The binder covers a face of its target where one helix, the end of another and several loops meet. The target is PTS sugar transporter subunit IIB from Erysipelothrix sp., part of the bacterial machinery that phosphorylates sugars as it imports them. The binder is a nanobody, a single antibody domain that makes contact mainly through three loops, CDR1, CDR2 and CDR3. Every structure and every binding outcome described here is computed; none has been measured.

Target sequence: MIKILCACASGAGSSLLMEMATKKALKSLGVSDSDMKVDHCPLGEAKGQYKQYDALLVGKNFADGSDFVKIAESGFPVLGIRNMMSKDEIAAAIDASGILK
Starting binder sequence: QVQLVESGGGSVQAGGSLRLSCAASGSISGIDAVAWFRQAPGKGREGVAVIFFDKDYADAVKGRFTISQDNAKNTLYLQMNSLKPEDTAMYYCAAIRFISYSDSDGDVDATEYWGQGTQVTVSS

Predicted starting complex, target first:
Amino acid sequence: MIKILCACASGAGSSLLMEMATKKALKSLGVSDSDMKVDHCPLGEAKGQYKQYDALLVGKNFADGSDFVKIAESGFPVLGIRNMMSKDEIAAAIDASGILK
Amino acid sequence: QVQLVESGGGSVQAGGSLRLSCAASGSISGIDAVAWFRQAPGKGREGVAVIFFDKDYADAVKGRFTISQDNAKNTLYLQMNSLKPEDTAMYYCAAIRFISYSDSDGDVDATEYWGQGTQVTVSS
């Protein structure tokens, strides 16, 4: 089971589209629907939830925020995505992170 | 401001087809993504189809639904074929402008414009 948390700004539509793109990215890497969990939350809630997941996906501009830097320094995968709806960019980030291995 | 008006919803028997329309008016320049969402009773809203560079679909509708856009008419469409009772939901059109501030601490902020929704009911 691979568990991904997508942390987004207040846009409910944009977070749902990022979630959809992330599911497609995991499928392209060979993860079946039954072996994935992809959720989303507001950015401010991520620090209270991230430990339930295997990685955080955030917009690249947000990965340098103080909360996410601290999370990344603890060794938790924080993946900064420039195009939050690009399944190819998300797949490359997930693959490079090593969380599937 | 962007105004979105959906039309084309209704009741249909399983196996039937409907075409939803979403007419956009107002200041539509700078819209990055257009999409259809749906919300069934007692469930959360979910993405159905999106145009953002490319077209993409939720797995449950892929091969049955087609999103398209007529830029000359500022209209977004959802062609819904082979409808199933589980497609019963309120369908919403959305237009999303991503706002990125170079000195923002953290979020790709988005302005979202939503229609009022159009009901699709598929009877078995």

Numbering runs sequentially along each chain. The covered surface has three characters. Target residues L16, L17, M20, F62, M84 and M85 offer greasy patches. K23, K24, K27, K60, R82 and K87 make much of the rim positive, with D33 and D64 as acidic exceptions. The stretch from A9 to S14 is small and polar, with exposed backbone. For the starting design, the model finds no placement on this surface that can be trusted, so its contacts are unknown.

Trial 1 is E112W, late in the binder's CDR3, replacing an acidic side chain with a large aromatic one. What E112 touches is unknown. With E112W, the binder is expected to bind less tightly, and the starting design stays the best design so far. W112 has no reliable placement either, so the contacts cannot explain the loss.

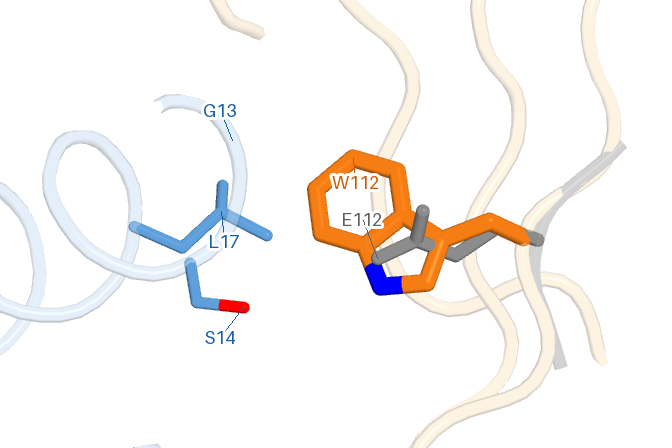
Close-up of E112W, with the old side chain in gray, the new one in orange and target residues G13, S14 and L17 in blue. Here and below, any dashes link polar atoms that lie close in one sampled model; the text follows the consensus of the predictions, so the two can differ.

Trial 2 moves to CDR1 with A35K, a methyl group exchanged for a long, charged chain. The partners of A35 are not resolved. Swapping in A35K is predicted to leave a weaker binder of the target, so the swap is dropped. K35 has no dependable contacts; the added size and charge may be what this position tolerates poorly.

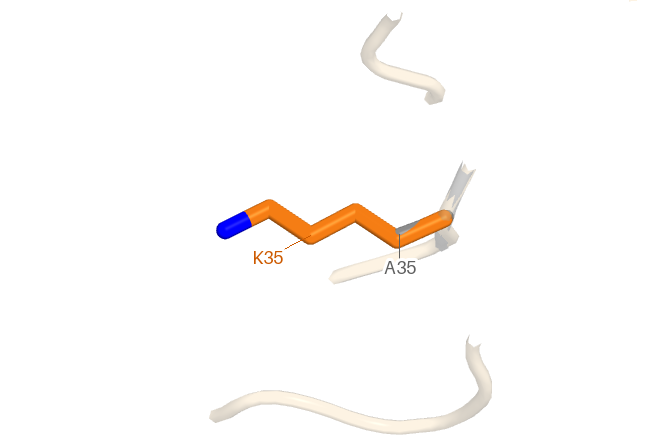
Close-up of A35K, with no target residue close enough to be drawn.

Trial 3 is S100G in CDR3, which removes a small polar side chain whose contacts, if any, are undetermined. Carrying S100G, the binder is predicted to bind like the best design so far, and the swap is not kept. G100 is no better placed, and nothing in the model shows whether the serine has a role.

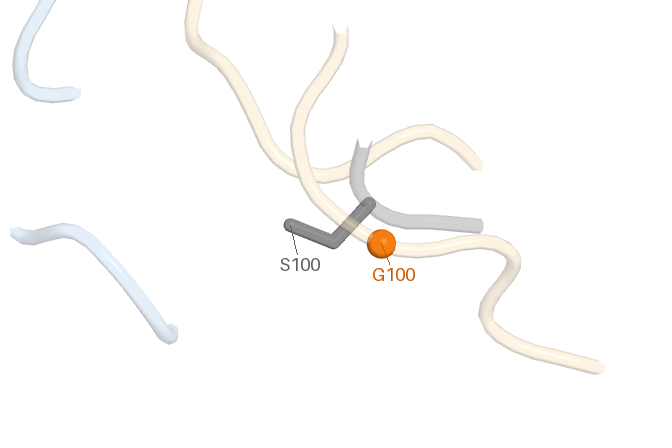
Close-up of S100G, with no target residue close enough to be drawn.

Trial 4 is D59T in CDR2, trading a negative charge for a small hydroxyl-bearing side chain. Again the old residue's contacts are unclear. Predicted scoring of D59T against the target places it level with the best design so far, which remains unchanged. T59 has no settled contacts, so the model gives no reason for the tie.

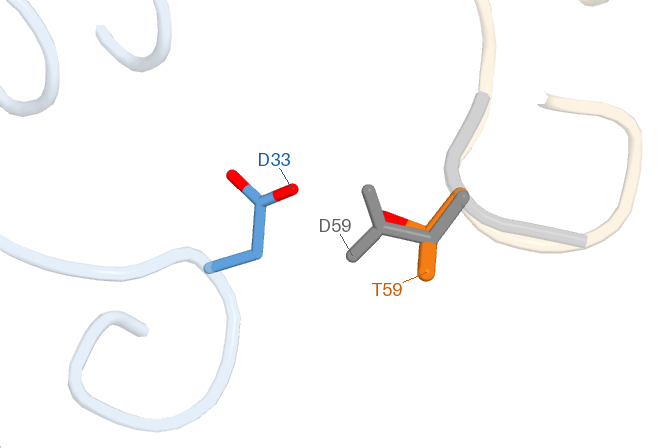
Close-up of D59T, with target residue D33 drawn.

Trial 5 examines A110S, near the end of CDR3, where a hydroxyl is added to a small side chain with no known partner. Binding to the target is predicted to be unaffected by it, and the swap is not carried forward. S110 gains no contact that the model can vouch for.

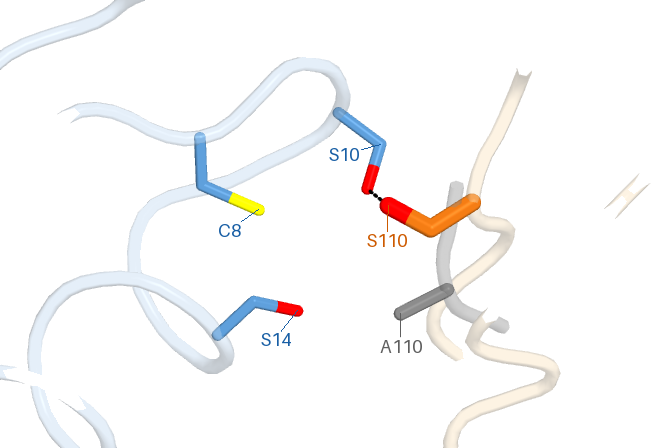
Close-up of A110S, with target residues C8, S10 and S14 drawn.

Trial 6 combines Y57V + D59N in CDR2 with D107K in CDR3. None of the three old residues has a trustworthy contact. With Y57V + D59N + D107K, the binder is expected to bind more tightly, and all three swaps carry forward. The model now settles on a pose. The backbone of V57 hydrogen-bonds to the target's K24. The side chain of N59 hydrogen-bonds to D33 and to the backbone of K23, and lies against K24 and K27. K107 only grazes A9. Asparagine's polar, uncharged side chain probably suits this mixed patch, but the three effects cannot be separated.

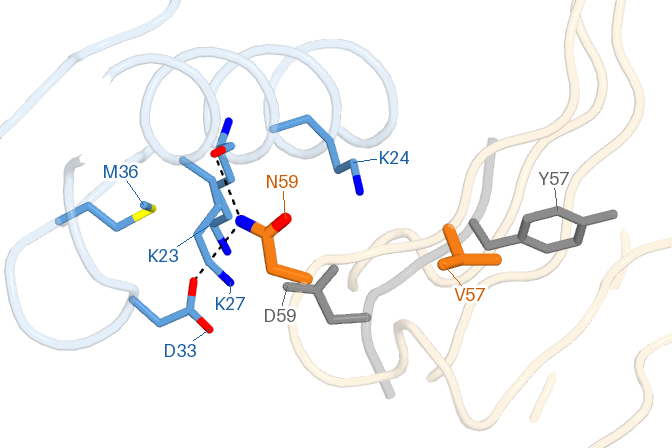
Close-up of Y57V and D59N, with target residues K23, K24, K27, D33 and M36 drawn.

Trial 7 combines I96N + G106W + E112P, all in CDR3. I96 lightly touches the target's G13, S14 and L17, while G106 has no lasting contact. E112 sits against G11 and G13, and its side chain hydrogen-bonds to S14 and to the backbone of G13 and S14. Swapping in all three is predicted to leave a much weaker binder of the target, and none is kept. No new side chain has a reliable placement. Proline cannot replace the hydrogen bonds of E112, a likely part of the loss, though the trial does not isolate it.

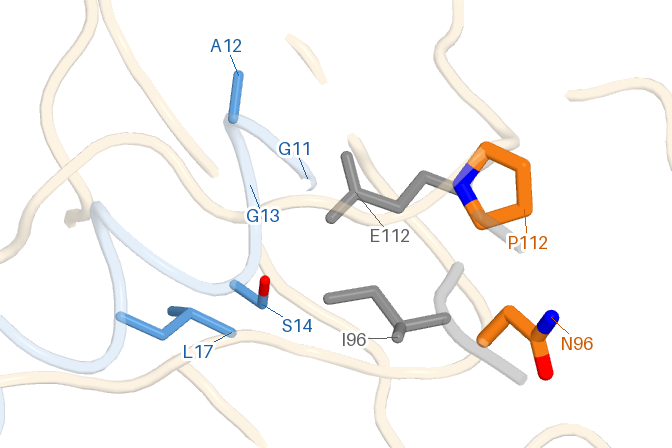
Close-up of I96N and E112P, with target residues G11, A12, G13, S14 and L17 drawn.

Trial 8 is S102G in CDR3, where the serine makes no lasting contact with the target. Carrying S102G, the binder is predicted to bind like the best design so far, so the serine stays. G102 is equally idle. Elsewhere, N59 picks up a hydrogen bond to K24, without a predicted gain overall. A side chain that touches nothing is probably cheap to remove.

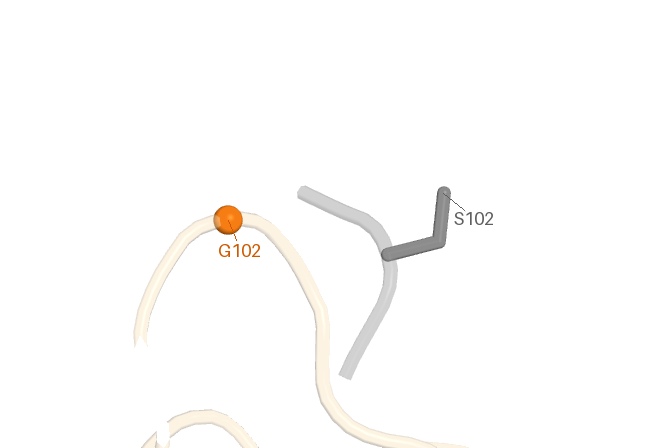
Close-up of S102G, with no target residue close enough to be drawn.

Trial 9 is G106D, giving a charged side chain to a CDR3 position that has no steady partner on the target. Predicted scoring of G106D places it level with the best design so far, and it is not adopted. D106 now rests against R82, and N59 again gains a hydrogen bond to K24. Opposite charges should favor the first contact, yet the model shows no salt bridge there and no overall benefit.

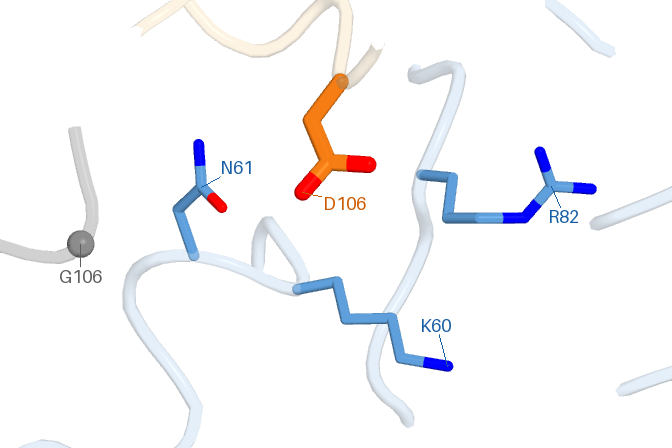
Close-up of G106D, with target residues K60, N61 and R82 drawn.

Trial 10 examines V57F in CDR2. V57 reaches the target through its backbone, which hydrogen-bonds to K24. Binding is predicted to be diminished by the swap, and V57 stays. F57 keeps that same backbone bond, so the listed contacts do not account for the loss. The larger aromatic ring simply finds no recorded partner of its own.

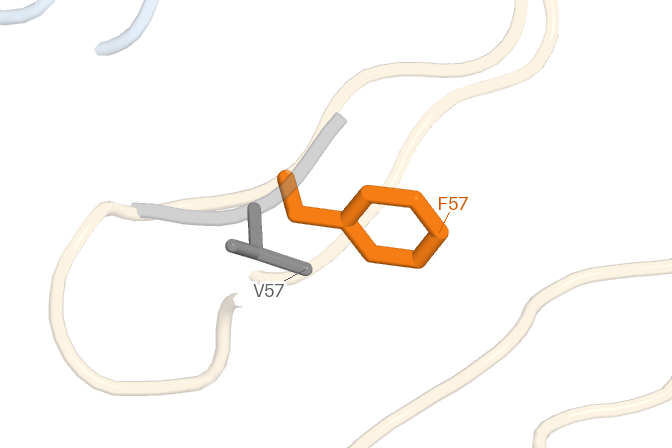
Close-up of V57F, with no target residue close enough to be drawn.

Trial 11 combines F98V + D105F + G106A in CDR3. F98 packs against the target's M85, D105 makes slight contact with F62, and G106 has no steady contact. With F98V + D105F + G106A, the binder is expected to bind less tightly, and none of the swaps is kept. V98 makes only a faint contact with M85 and F105 has no lasting one, although A106 now meets F62 and D56 reaches M20. The smaller side chain at 98 may give up useful greasy contact, but the trial cannot assign the loss.

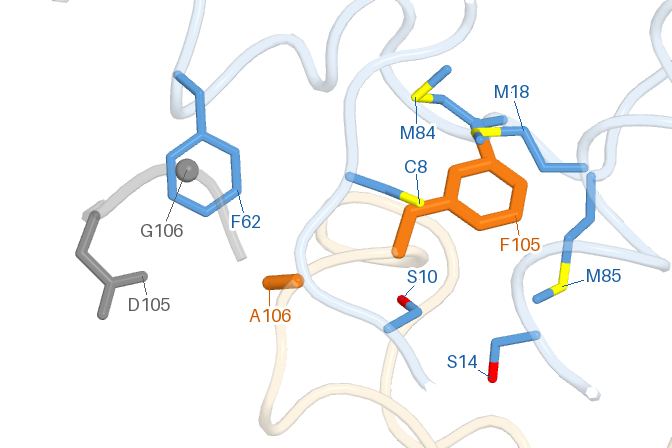
Close-up of F98V's companions D105F and G106A, with target residues C8, S10, S14, M18, F62, M84 and M85 drawn.

Trial 12 is G106V, a branched, greasy side chain at the CDR3 position where glycine offers none. Swapping in G106V is predicted to leave a stronger binder of the target, and V106 carries forward. It packs on N61, and N59 gains a hydrogen bond to K24. The likely benefit is modest added bulk over a surface that glycine leaves uncovered.

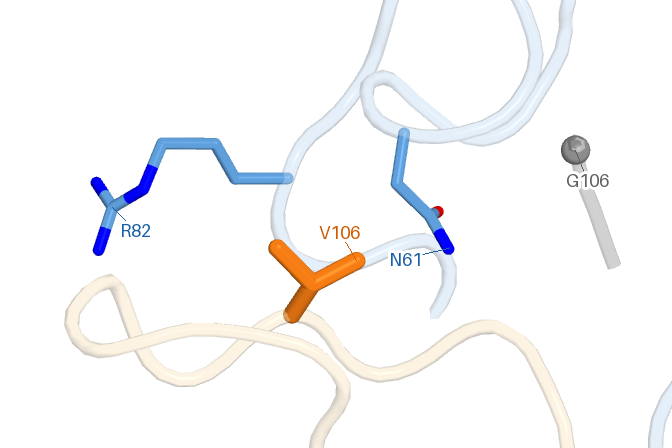
Close-up of G106V, with target residues N61 and R82 drawn.

Trial 13 combines V50I + D56N in CDR2 with F98Y in CDR3. V50 packs on the target's L17 and M20, F98 on M85. D56 lies along K24 and forms salt bridges with K24 and K87. Carrying V50I + D56N + F98Y, the binder is predicted to bind far worse than the best design so far, which stays as it is. The new side chains have no reliable placement. Asparagine lacks the charge needed for those salt bridges, a plausible contributor among three simultaneous changes.

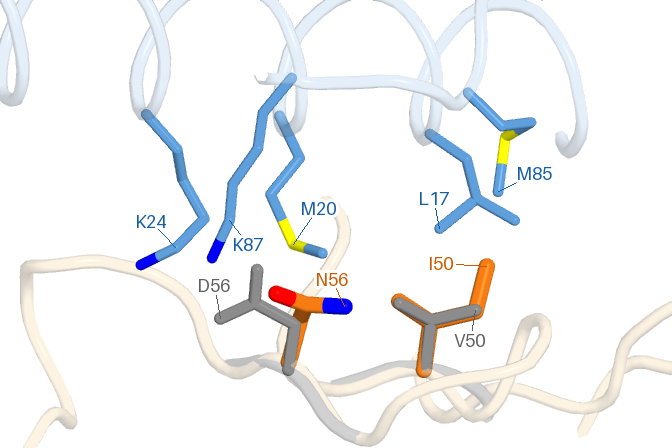
Close-up of V50I and D56N, with target residues L17, M20, K24, M85 and K87 drawn.

Trial 14 is N59Q in CDR2, which keeps the amide but lengthens the side chain. N59 hydrogen-bonds to the target's K24 and D33 and packs on K27. Predicted scoring of N59Q places it below the best design so far, and N59 stays. Q59 holds no steady contact, and D56 loses its salt bridge with K87, while V106 gains contact with R82. The extra length probably misplaces an otherwise suitable amide.

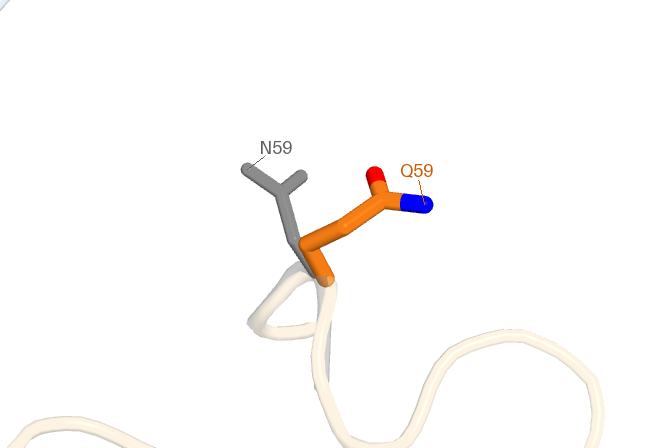
Close-up of N59Q, with no target residue close enough to be drawn.

Trial 15 examines D103P + S104Y + D109G in CDR3. D103 has no steady contact, S104 skims the target's R82, and D109 comes only slightly near A9 and S10. Binding is predicted to be enhanced by the combination, and all three swaps carry forward. Y104 packs on K60 and N61 and hydrogen-bonds to D64. The backbones of P103 and Y104 hydrogen-bond to R82, that of G109 to S10, and N59 now also packs on K24. Tyrosine's larger surface likely helps, but the credit remains shared.

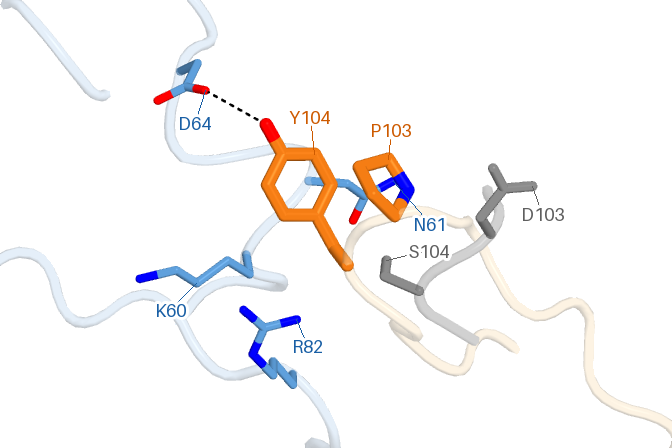
Close-up of D103P and S104Y, with target residues K60, N61, D64 and R82 drawn.

Trial 16 combines D56G + A58K in CDR2 with V106F in CDR3. D56 packs on the target's K24 and bridges to K24 and K87; A58 packs on M20; V106 covers G59, K60, N61 and R82. With D56G + A58K + V106F, the binder is expected to bind far less tightly, and no swap is kept. None of the new residues has a dependable placement. Losing a negative charge and adding a positive one beside a lysine-rich surface probably hurts, though the share of each swap is unknown.

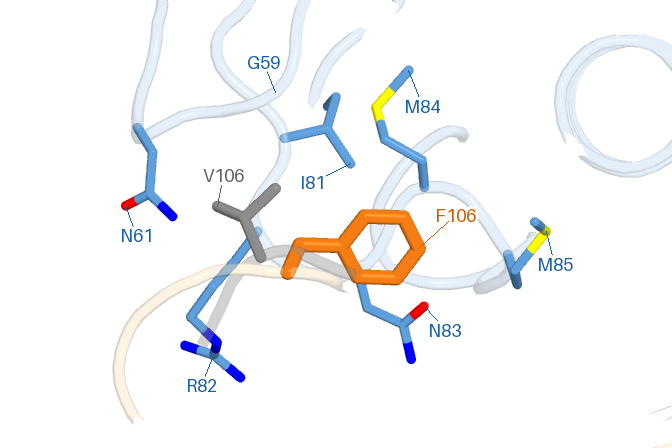
Close-up of V106F, with target residues G59, N61, I81, R82, N83, M84 and M85 drawn.

Trial 17 is F52Y in CDR2, which adds a hydroxyl to an aromatic ring packed on the target's M85. Swapping in F52Y is predicted to leave a stronger binder of the target, and Y52 carries forward. It packs on M85 just as phenylalanine does. The ring is retained, but the recorded contacts do not show what the hydroxyl adds.

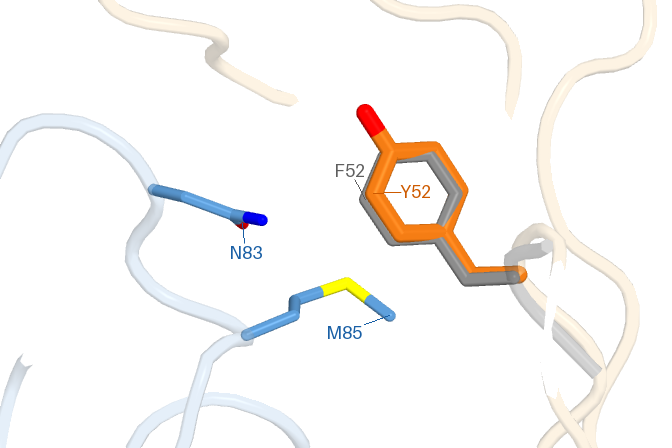
Close-up of F52Y, with target residues N83 and M85 drawn.

Trial 18 is V108T in CDR3, exchanging a greasy side chain for a similarly sized, more polar one. V108 packs on the target's F62. Carrying V108T, the binder is predicted to bind worse than the best design so far, so V108 stays. T108 still packs on F62, and its backbone gains a hydrogen bond to S10. The likely cost is polarity against an aromatic ring, which the new bond does not offset.

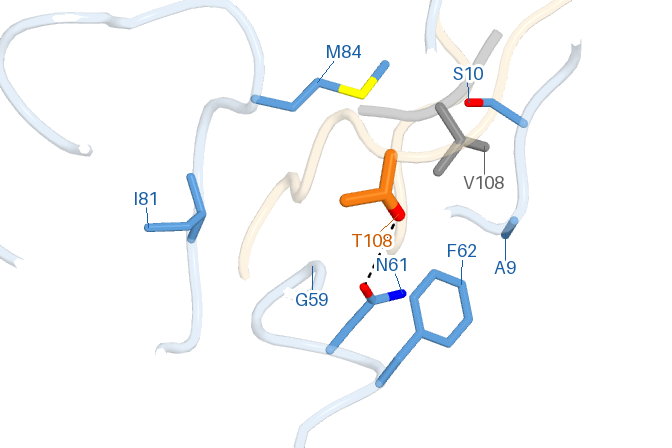
Close-up of V108T, with target residues A9, S10, G59, N61, F62, I81 and M84 drawn.

Trial 19 is A35W in CDR1, a very large aromatic side chain in place of a methyl group that packs on the target's L17. Predicted scoring of A35W places it far below the best design so far, and A35 stays. W35 has no reliable placement. The bulk is probably too much for a site where alanine already fits against L17.

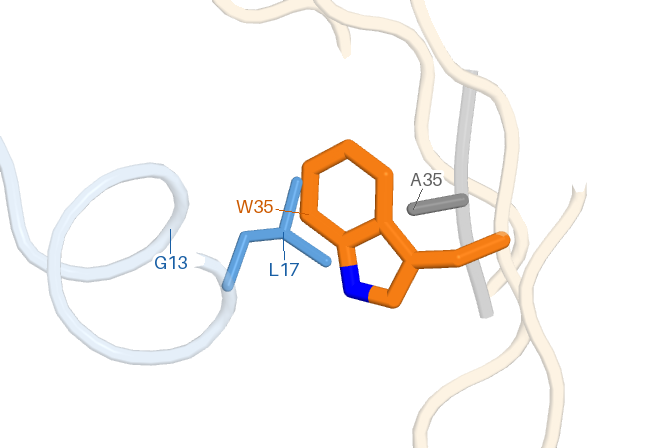
Close-up of A35W, with target residues G13 and L17 drawn.

The overall best is therefore the design from trial 17, carrying F52Y + Y57V + D59N + D103P + S104Y + G106V + D107K + D109G. It is predicted to bind far better than the starting design, with a confidently modelled interface.

Final binder sequence: QVQLVESGGGSVQAGGSLRLSCAASGSISGIDAVAWFRQAPGKGREGVAVIYFDKDVANAVKGRFTISQDNAKNTLYLQMNSLKPEDTAMYYCAAIRFISYSPYDVKVGATEYWGQGTQVTVSS

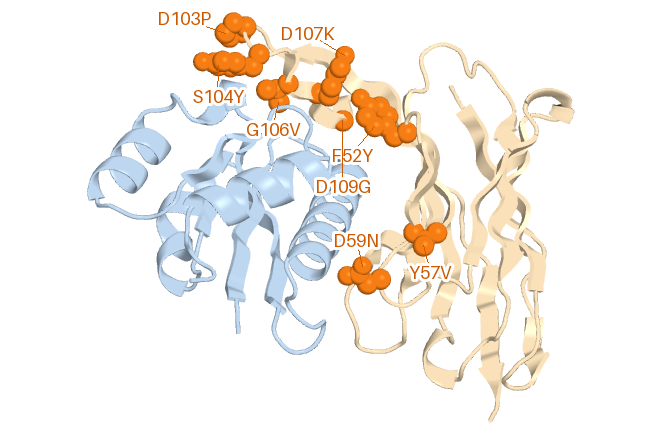
The whole final complex, with the target in pale blue, the binder in pale orange and the side chains that differ from the start as orange spheres.

What this target wants, as far as the predictions go, is a binder that matches its three kinds of surface. Over the greasy helix, they favor small or medium side chains: A35 against L17, V50 against L17 and M20, and A58 against M20. Position 35 gives the clearest warning, since lysine and tryptophan each lose there alone. Near M85, they favor aromatic rings at 52 and 98, with tyrosine preferred to phenylalanine at 52. The changes at 98 were tested only in losing combinations.

Along the lysines, the predictions favor an acid at 56 and asparagine at 59. N59 serves both K24 and D33, and glutamine loses when tried alone. D56 bridges to K24 and K87; its replacements lose badly, but always in company. Valine suits 57, where the contact is through backbone and phenylalanine does worse.

In CDR3, valine is favored at 106 over glycine, and at 108 over threonine. Y104 adds an aromatic surface over K60 and N61, though its benefit is not separated from that of P103 and G109. E112 suits the loop at G13 and S14, and both of its replacements lose, proline only alongside other swaps. The things to avoid are bulk at 35, extra length at 59, polarity at 108 and, more tentatively, losing the negative charge at 56. Changes at 100, 102 and 110 appear nearly neutral, each in the one background where it was tried.